Designing a minibinder against a Bacillus PadR family regulator

A tyrosine stands out at the binding site of this target, a PadR family transcriptional regulator from Bacillus. Set on a helix, it offers a partner both a ring to lie against and a hydroxyl for hydrogen bonding. Elsewhere in the site are another tyrosine, a nonpolar patch and a highly charged loop.

The target sequence was: MDIVEEIQLLKNKDMDQLTDPAYYILLSVLEARHGYAIMQYVEEISDGEFTVGPATLYTLVKKLEKANLVALLESGDDRRKTYKATEKGESILRSEIERRSRIVEHGKHAFQLLKEKEKSEKKER

The starting binder, 65 residues long, was: GLSVKEEVEEDYREALEFIAYFYADRYAHENGLKLSNKEIDELAAKYFDILFAEAYEAVKRRQEQ

A model of the two together, with the target as the first chain:
């Protein structure tokens, strides 16, 4: 697949539902970072579970920028783009962390209840 | 109506620049090079020229369909 086809396919993909990649990219730009540094940080904090190529990374960063969650830092005629989370991006990220924490607790609770039910059933037998 | 070059410049240039710098930074990192900003710019320009040529040919084929 040539570079133009790859970019067009990524633009046409339904990317507004890729919450985990957006989550990691927002984390990676809490401090200003340029493209490759973003990917390195994301790979490091996800323990290698999340990696993307540069075309995919560009598309995700631009989507976050359009949503005003990430801003391009301007320093005159700097050609190497550096991105940083906005105040809105930080706020949404903090809310997302809390939401994910609650979902985790719901799951842990459900499995704890299952364990307690299994323990009670064994005692009655 | 855009020429091939105009379409690449208008629709793809920003993406190609991002990718070019990604490759320049990756090359420096993988080879243990501590490059100045100017040296990174020069390397990215070389990657950009390659990427632009590839995008030009791809757009040219699509427009000729």
């Amino acid at each position: 697949m040539d570079i133009v086809e790859e970019i067009q396919l990524l633009k046409n993909k339904d990317m507004d539902q890729l919450t985990d990649p957006a989550y990691y990219i927002l984390l990676s730009v809490l401090e200003a970072r340029h493209g490759y540094a973003i990917m390195q940080y994301v790979e490091e904090i996800s323990d290698g579970e999340f990696t993307v190529g540069p075309a995919t990374l560009y598309t995700l960063v631009k989507k976050l920028e359009k949503a005003n969650l990430v801003a391009l830092l301007e320093s005159g005629d700097d050609r190497r783009k550096t991105y940083k989370a906005t105040e809105k991006g930080e706020s949404i990220l903090r809310s997302e962390i809390e939401r994910r924490s609650r979902i985790v607790e719901h799951g842990k609770h459900a499995f704890q209840l299952l364990k307690e039910k299994e323990k009670s059933e064994k005692k009655e037998r | 109506g855009l020429s091939v070059k105009e379409e690449v410049e208008e629709d793809y240039r920003e993406a190609l620049e991002f990718i070019a710098y990604f490759y320049a930074d990756r090359y420096a990192h993988e080879n243990g090079l501590k490059l100045s900003n100017k040296e990174i710019d020069e390397l990215a320009a070389k990657y950009f020229d390659i990427l632009f040529a590839e995008a030009y040919e791809a757009v040219k084929r699509r427009q000729e369909q």

Every structure and every effect on binding described here was computed, and none was measured. A script chose the edits and applied each set to the working design, meaning the best binder found up to that point.

That tyrosine, target Y58, began in contact with E14, A15 and F18 on the binder's first helix. Further along, binder F18, I19, F22 and Y23 covered the patch around target G35, M39, P54 and L57, while binder D25, R26 and H29 gathered around target Y36. Binder Y21 met the target loop at R79 and R80, and I40, on the binder's second helix, also rested against R80.

Step 1 introduced F18->Y/Y21->W/D25->A, which was predicted to impair binding severely. On the first helix, F18 had nestled among target G35, L57, Y58 and Y83, Y21 had lain against the loop arginines, and D25 had bonded to target H34 and R80. The variant could not be placed on the target with confidence, so the effects of larger rings and a lost charge could not be separated.

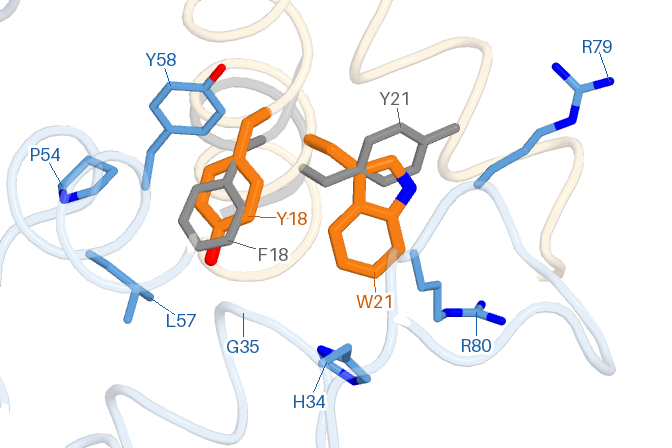
The F18->Y and Y21->W edits are shown near target L57, Y58, R79 and R80, with old side chains in gray, new ones in orange and target residues in blue. The close-ups each come from a single predicted structure, whose polar contacts are dashed; a bond that most other predictions lack is treated as absent in the text.

In step 2, the E14->D/Y21->P/F48->E variant was predicted to bind better than the working design. The shorter D14 kept the hydrogen bond to target Y58 and the salt bridge to target K62, and also paired with target K81. P21 still lay against the loop arginines, although proline often disturbs a helix. On the second helix, E48 formed a salt bridge with target R79 where phenylalanine had made no lasting contact, and binder N37 and D41 gained hydrogen bonds to the loop. Better charge pairing was a plausible cause, but no edit was isolated. All three were carried forward.

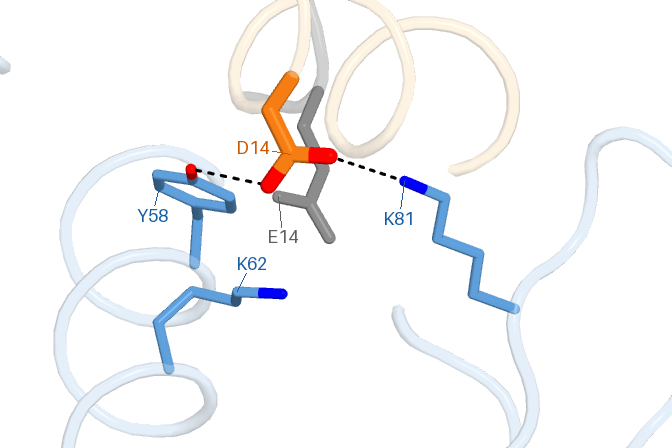
The E14->D edit is shown with target Y58, K62 and K81.

For E48->S/A55->Y/R62->W, in step 3, the computed strength of binding shrank. All three positions lay on the second helix, and 55 and 62 had no lasting contact with the target before or after. Serine at 48 gave up the salt bridge to target R79, and binder A44 also left that arginine. A looser hold on the loop was the likeliest explanation, though the new aromatic rings may have contributed.

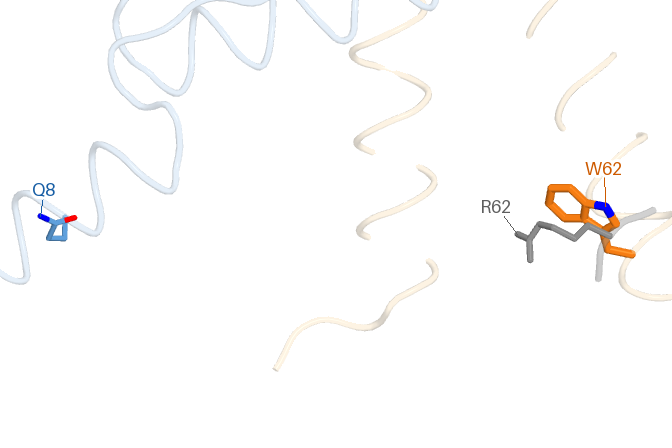
The R62->W edit is shown with target Q8.

Step 4, R62->K, had an essentially neutral influence on predicted binding. The edit preserved the positive charge at a position that engaged the target in neither form. The working design kept its arginine.

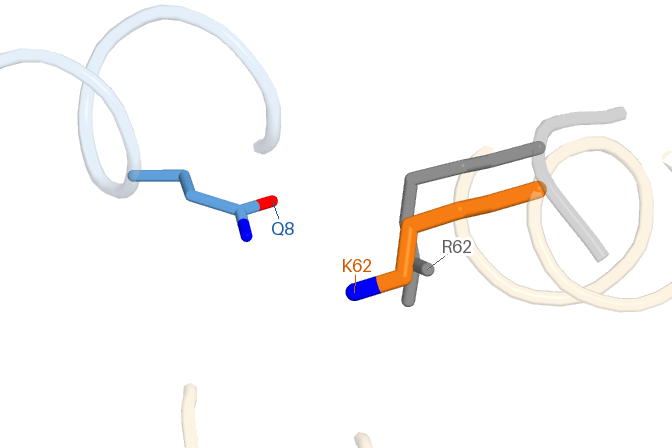
The R62->K edit is shown with target Q8.

When introduced in step 5, D25->G/D41->Y greatly impaired modelled binding. D25 had touched target H34 and Y36 and paired with target R80, while D41 had held target R79 by both side chain and backbone. No reliable bound arrangement emerged for the variant. Removing acids from beside the arginines could have been responsible, as could a flexible glycine within a helix or a bulky ring against the loop.

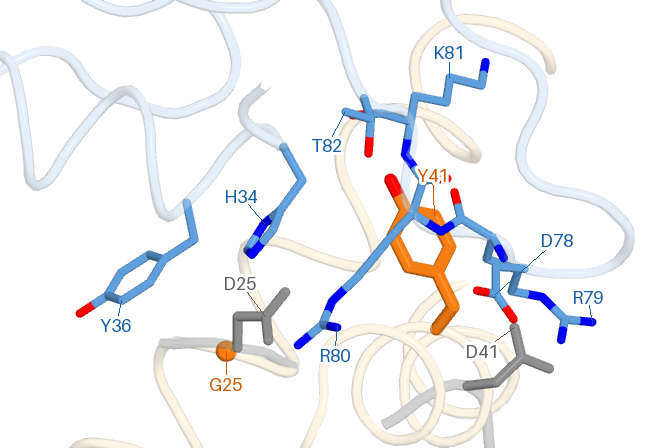
The D25->G and D41->Y edits are shown near target H34, Y36, R79 and R80, with the variant laid onto the earlier design's pose.

Next to the working design, the D41->N variant of step 6 was expected to bind about equally well. Asparagine lost the salt bridge to target R79 but still hydrogen bonded to its backbone, and it also reached the backbone of target D77. This suggested that a neutral amide could stand in for the acid here. The edit was not adopted at this step.

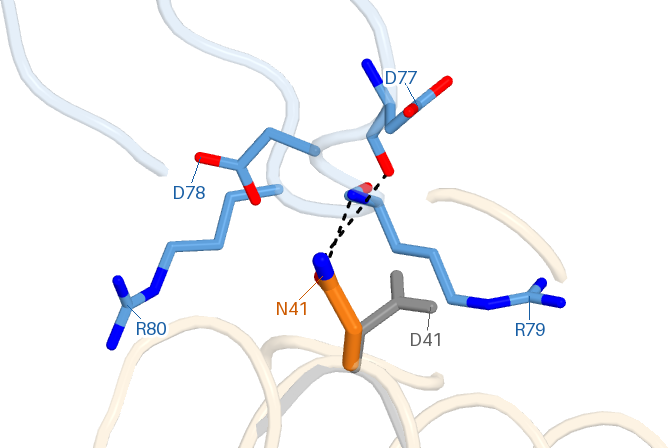
The D41->N edit is shown with target D77, D78, R79 and R80.

With D25->M/A58->V in step 7, predicted binding strength fell sharply. Methionine removed the charge that had faced target R80, and the complex could no longer be modelled with confidence. Binder A58 had made no lasting target contact, so suspicion fell on position 25, although valine suits a helix less well than alanine and might have disturbed the fold.

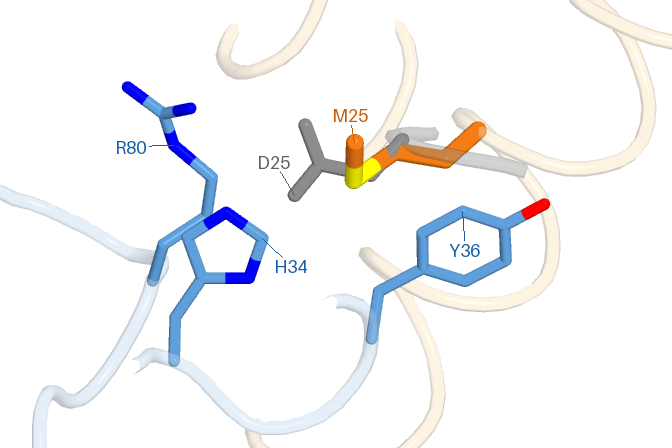
The D25->M edit is shown with target H34, Y36 and R80.

In step 8, F22->L/I40->L was predicted to disfavor binding. L22 reached the same target residues as the phenylalanine had, namely G35, Y36, M39, P54 and L57. L40, however, only grazed target R80, and binder N37 lost its hydrogen bond to that arginine. The contacts pointed toward position 40, where a change in branching may have spoiled the fit, but neither edit was tested alone.

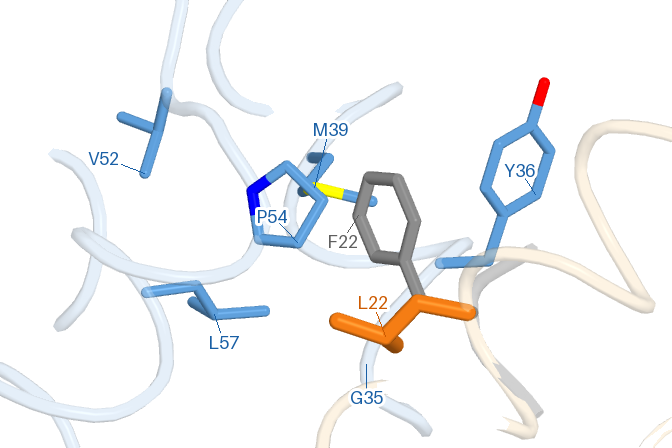
The F22->L edit is shown with target G35, Y36, M39, P54 and L57.

Step 9 introduced I19->L/H29->D, which improved predicted binding. L19 stayed against target P54 but left target A55, and D29 preserved the histidine's hydrogen bonds to target Y36 and Q40. Elsewhere, the backbone of binder A15 gained a hydrogen bond to target Y58, while binder D41 lost its salt bridge. The first helix may have settled a little differently, though the contacts gave no clear cause. Both edits entered the working design.

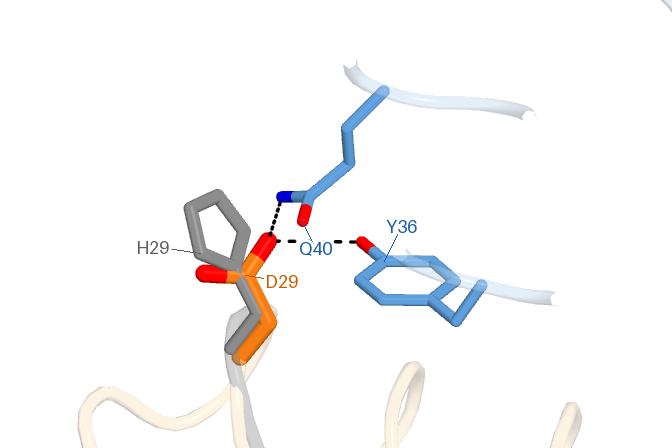
The H29->D edit is shown with target Y36 and Q40.

The E17->D/D25->S variant of step 10 was computed to bind about as well as this new working design. Shortening residue 17, on the first helix, removed a salt bridge to target K81. S25 stayed against target Y36 but let go of target H34 and R80, while binder N37 gained a hydrogen bond to target D78, perhaps in compensation. An acid at 25 was therefore dispensable in this setting, where a small polar residue took its place. Neither edit was kept.

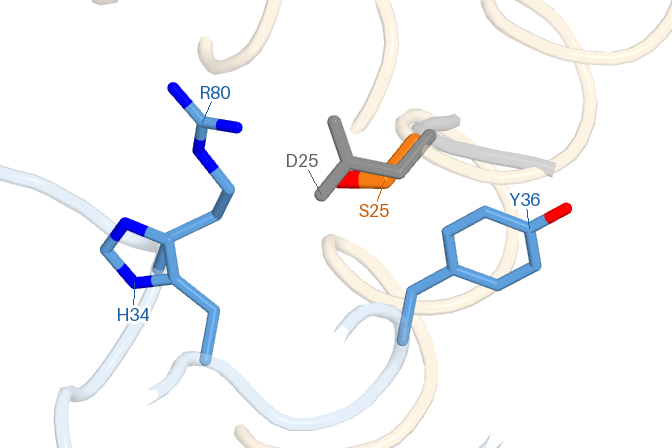
The D25->S edit is shown with target H34, Y36 and R80.

For P21->Y/Y23->N/D41->N, in step 11, modelled binding weakened. Tyrosine at 21 still met the loop arginines, but N23 lost the old ring's contact with target P54. N41 had no lasting partner this time, and binder N37 released target R80. Since D41->N alone had been neutral earlier, the likelier causes were the uncovered target proline and a larger residue at 21 holding the loop away from the second helix.

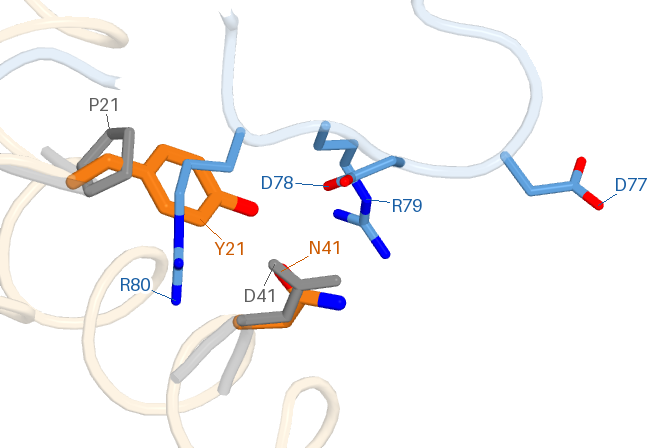
The P21->Y and D41->N edits are shown with target D77, D78, R79 and R80.

In step 12, A45->E on the second helix had little influence on predicted binding. Glutamate lay against target R79, which alanine had only brushed, but it formed no salt bridge. Placing an acid near an arginine was evidently not enough, and the working design kept A45.

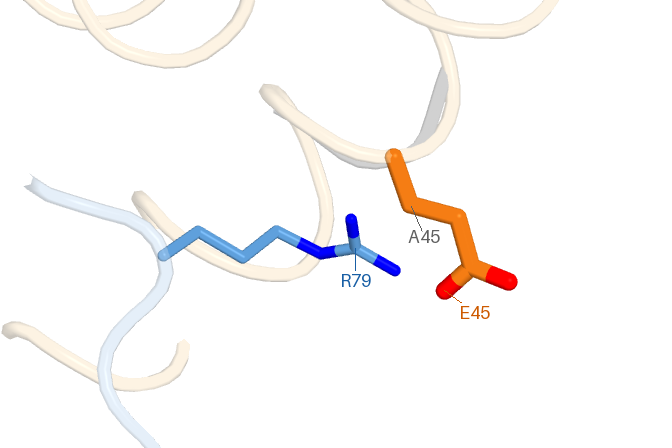
The A45->E edit is shown with target R79.

Step 13 brought in P21->D/R26->I/D41->E, which was predicted to impair binding heavily. D21 gained a salt bridge to target R79, and I26 remained against target Y36. The longer E41, however, lost the hydrogen bond to the loop backbone, and binder N37 and I40 both parted from target R80. The new charge pair apparently could not offset a poorer fit along the loop, though losing the arginine at 26 may also have mattered.

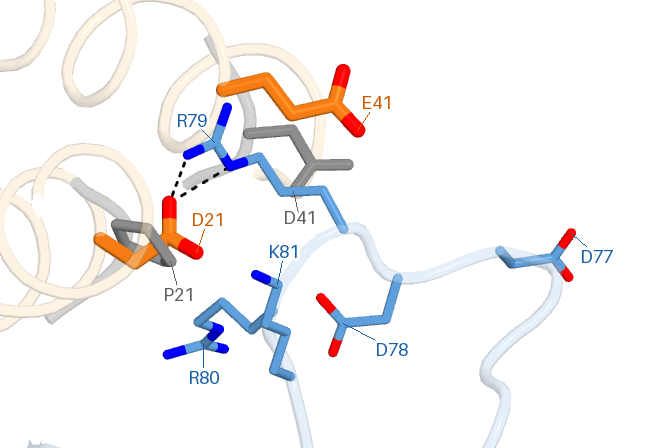
The P21->D and D41->E edits are shown with the target loop from D77 to K81.

Compared with the working design, the E17->D/P21->L variant of step 14 was expected to bind worse. Residue 17 switched its salt bridge from target K81 to target R79, and L21 still touched the loop arginines. Yet binder N37 and I40 lost target R80, and binder D41 lost its bond to the loop backbone. As with tyrosine and aspartate, replacing P21 coincided with a looser grip by the second helix, suggesting that proline helped the loop sit against it.

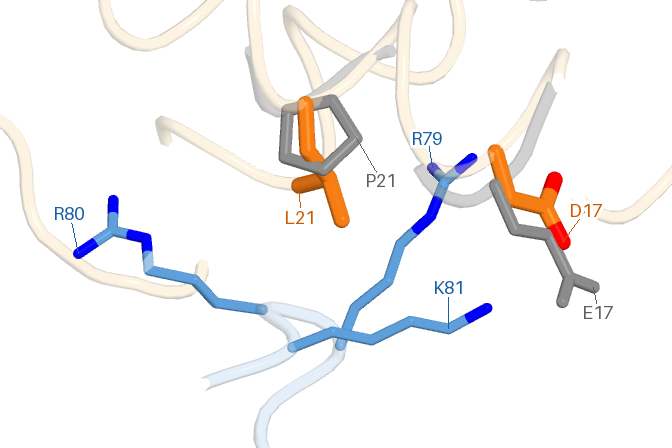
The E17->D and P21->L edits are shown with target R79, R80 and K81.

For F22->I/D41->N, in step 15, the predicted strength of binding grew. The smaller I22 kept target G35, Y36 and P54 but no longer reached M39 or L57. Binder D41 had by now come close to the like charge of target D78, and asparagine removed that repulsion while bonding to the backbone of target D77 and R79. That relief may have helped, but the same edit had been neutral in step 6, so I22 or the combination could equally have been responsible. Both edits were carried forward.

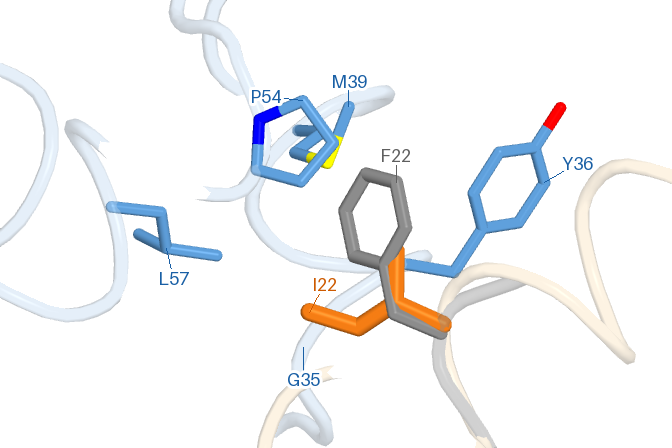
The F22->I edit is shown with target G35, Y36, M39, P54 and L57.

In step 16, E17->R/A45->E disfavored binding in the prediction. E17 had been only lightly touching target R79 and K81, and R17 merely brushed the lysine, while E45 again lay against R79. Because A45->E had been neutral on an earlier design, the arginine was the likelier cause, plausibly by bringing positive charge toward the loop's basic residues.

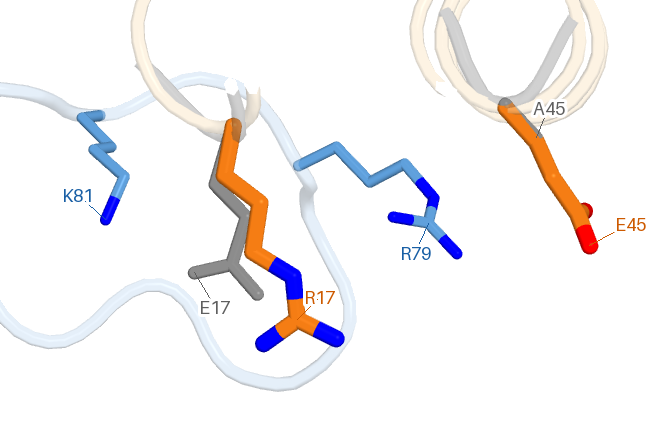
The E17->R and A45->E edits are shown with target R79 and K81.

Introduced alone in step 17, A15->K improved predicted binding. Both alanine and lysine rested against target Y58, and no new partner appeared. The long hydrocarbon stem of lysine may have covered the ring more fully, although the contacts did not establish this. K15 joined the working design.

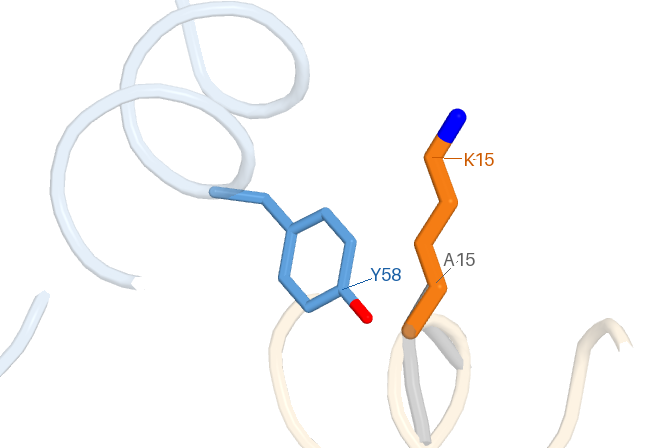
The A15->K edit is shown with target Y58.

In step 18, the R26->E/A44->L variant was predicted to bind far worse than the working design. E26 still lay against target Y36 and L44 against target R79, and binder L35 and N37 even gained hydrogen bonds to the loop. The contacts did not explain the loss. Charge reversal at 26 and crowding at 44 both remained possible causes.

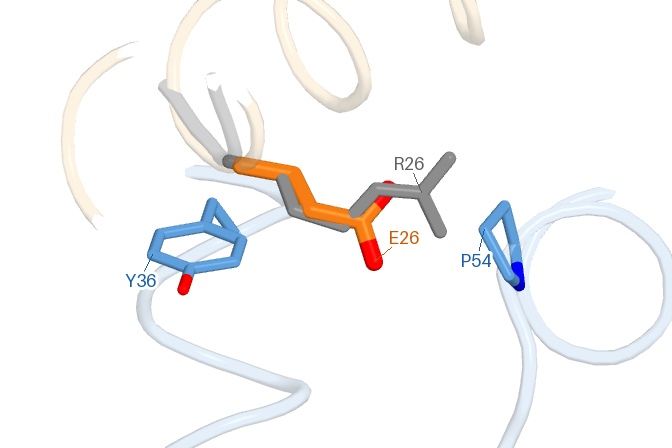
The R26->E edit is shown with target Y36 and P54.

The best design overall was the one reached in step 17. It carried E14->D/A15->K/I19->L/Y21->P/F22->I/H29->D/D41->N/F48->E, had a confidently modelled interface and was predicted to bind far better than the start.

Its sequence was: GLSVKEEVEEDYRDKLEFLAPIYADRYADENGLKLSNKEINELAAKYEDILFAEAYEAVKRRQEQ

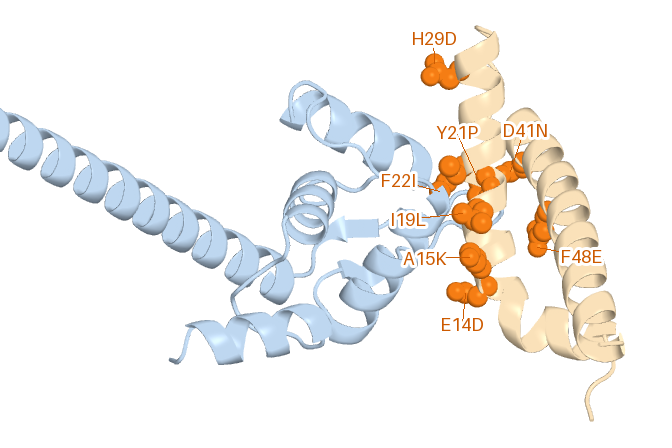
The whole final complex is shown with the target in pale blue, the binder in pale orange and the side chains that differ from the start as orange spheres.

Taken together, the predictions favored a first helix that spanned both target tyrosines. Around target Y58, that meant an acid at binder position 14 that also reached target K62, lysine at 15 and the retained phenylalanine at 18. Over target P54, it meant the nonpolar surfaces of binder L19, I22 and Y23. Around target Y36, it meant aspartate at 25, with serine tolerated in one combination, arginine at 26 and a hydrogen bonding aspartate at 29. Against the target loop, the predictions favored compact P21 and A44, branched I40, amides at 37 and 41 for hydrogen bonds, and glutamate at 48 to pair with target R79.

The warnings came from combined edits and were correspondingly less certain. The predictions disfavored variants with alanine, glycine or methionine at binder position 25, arginine at 17, serine at 48 or larger residues at 41 or 44, as well as those that replaced P21, Y23 or R26. Above all, they favored preserving the hold of binder N37 and I40 on target R80, since every variant that gave it up was predicted to bind worse.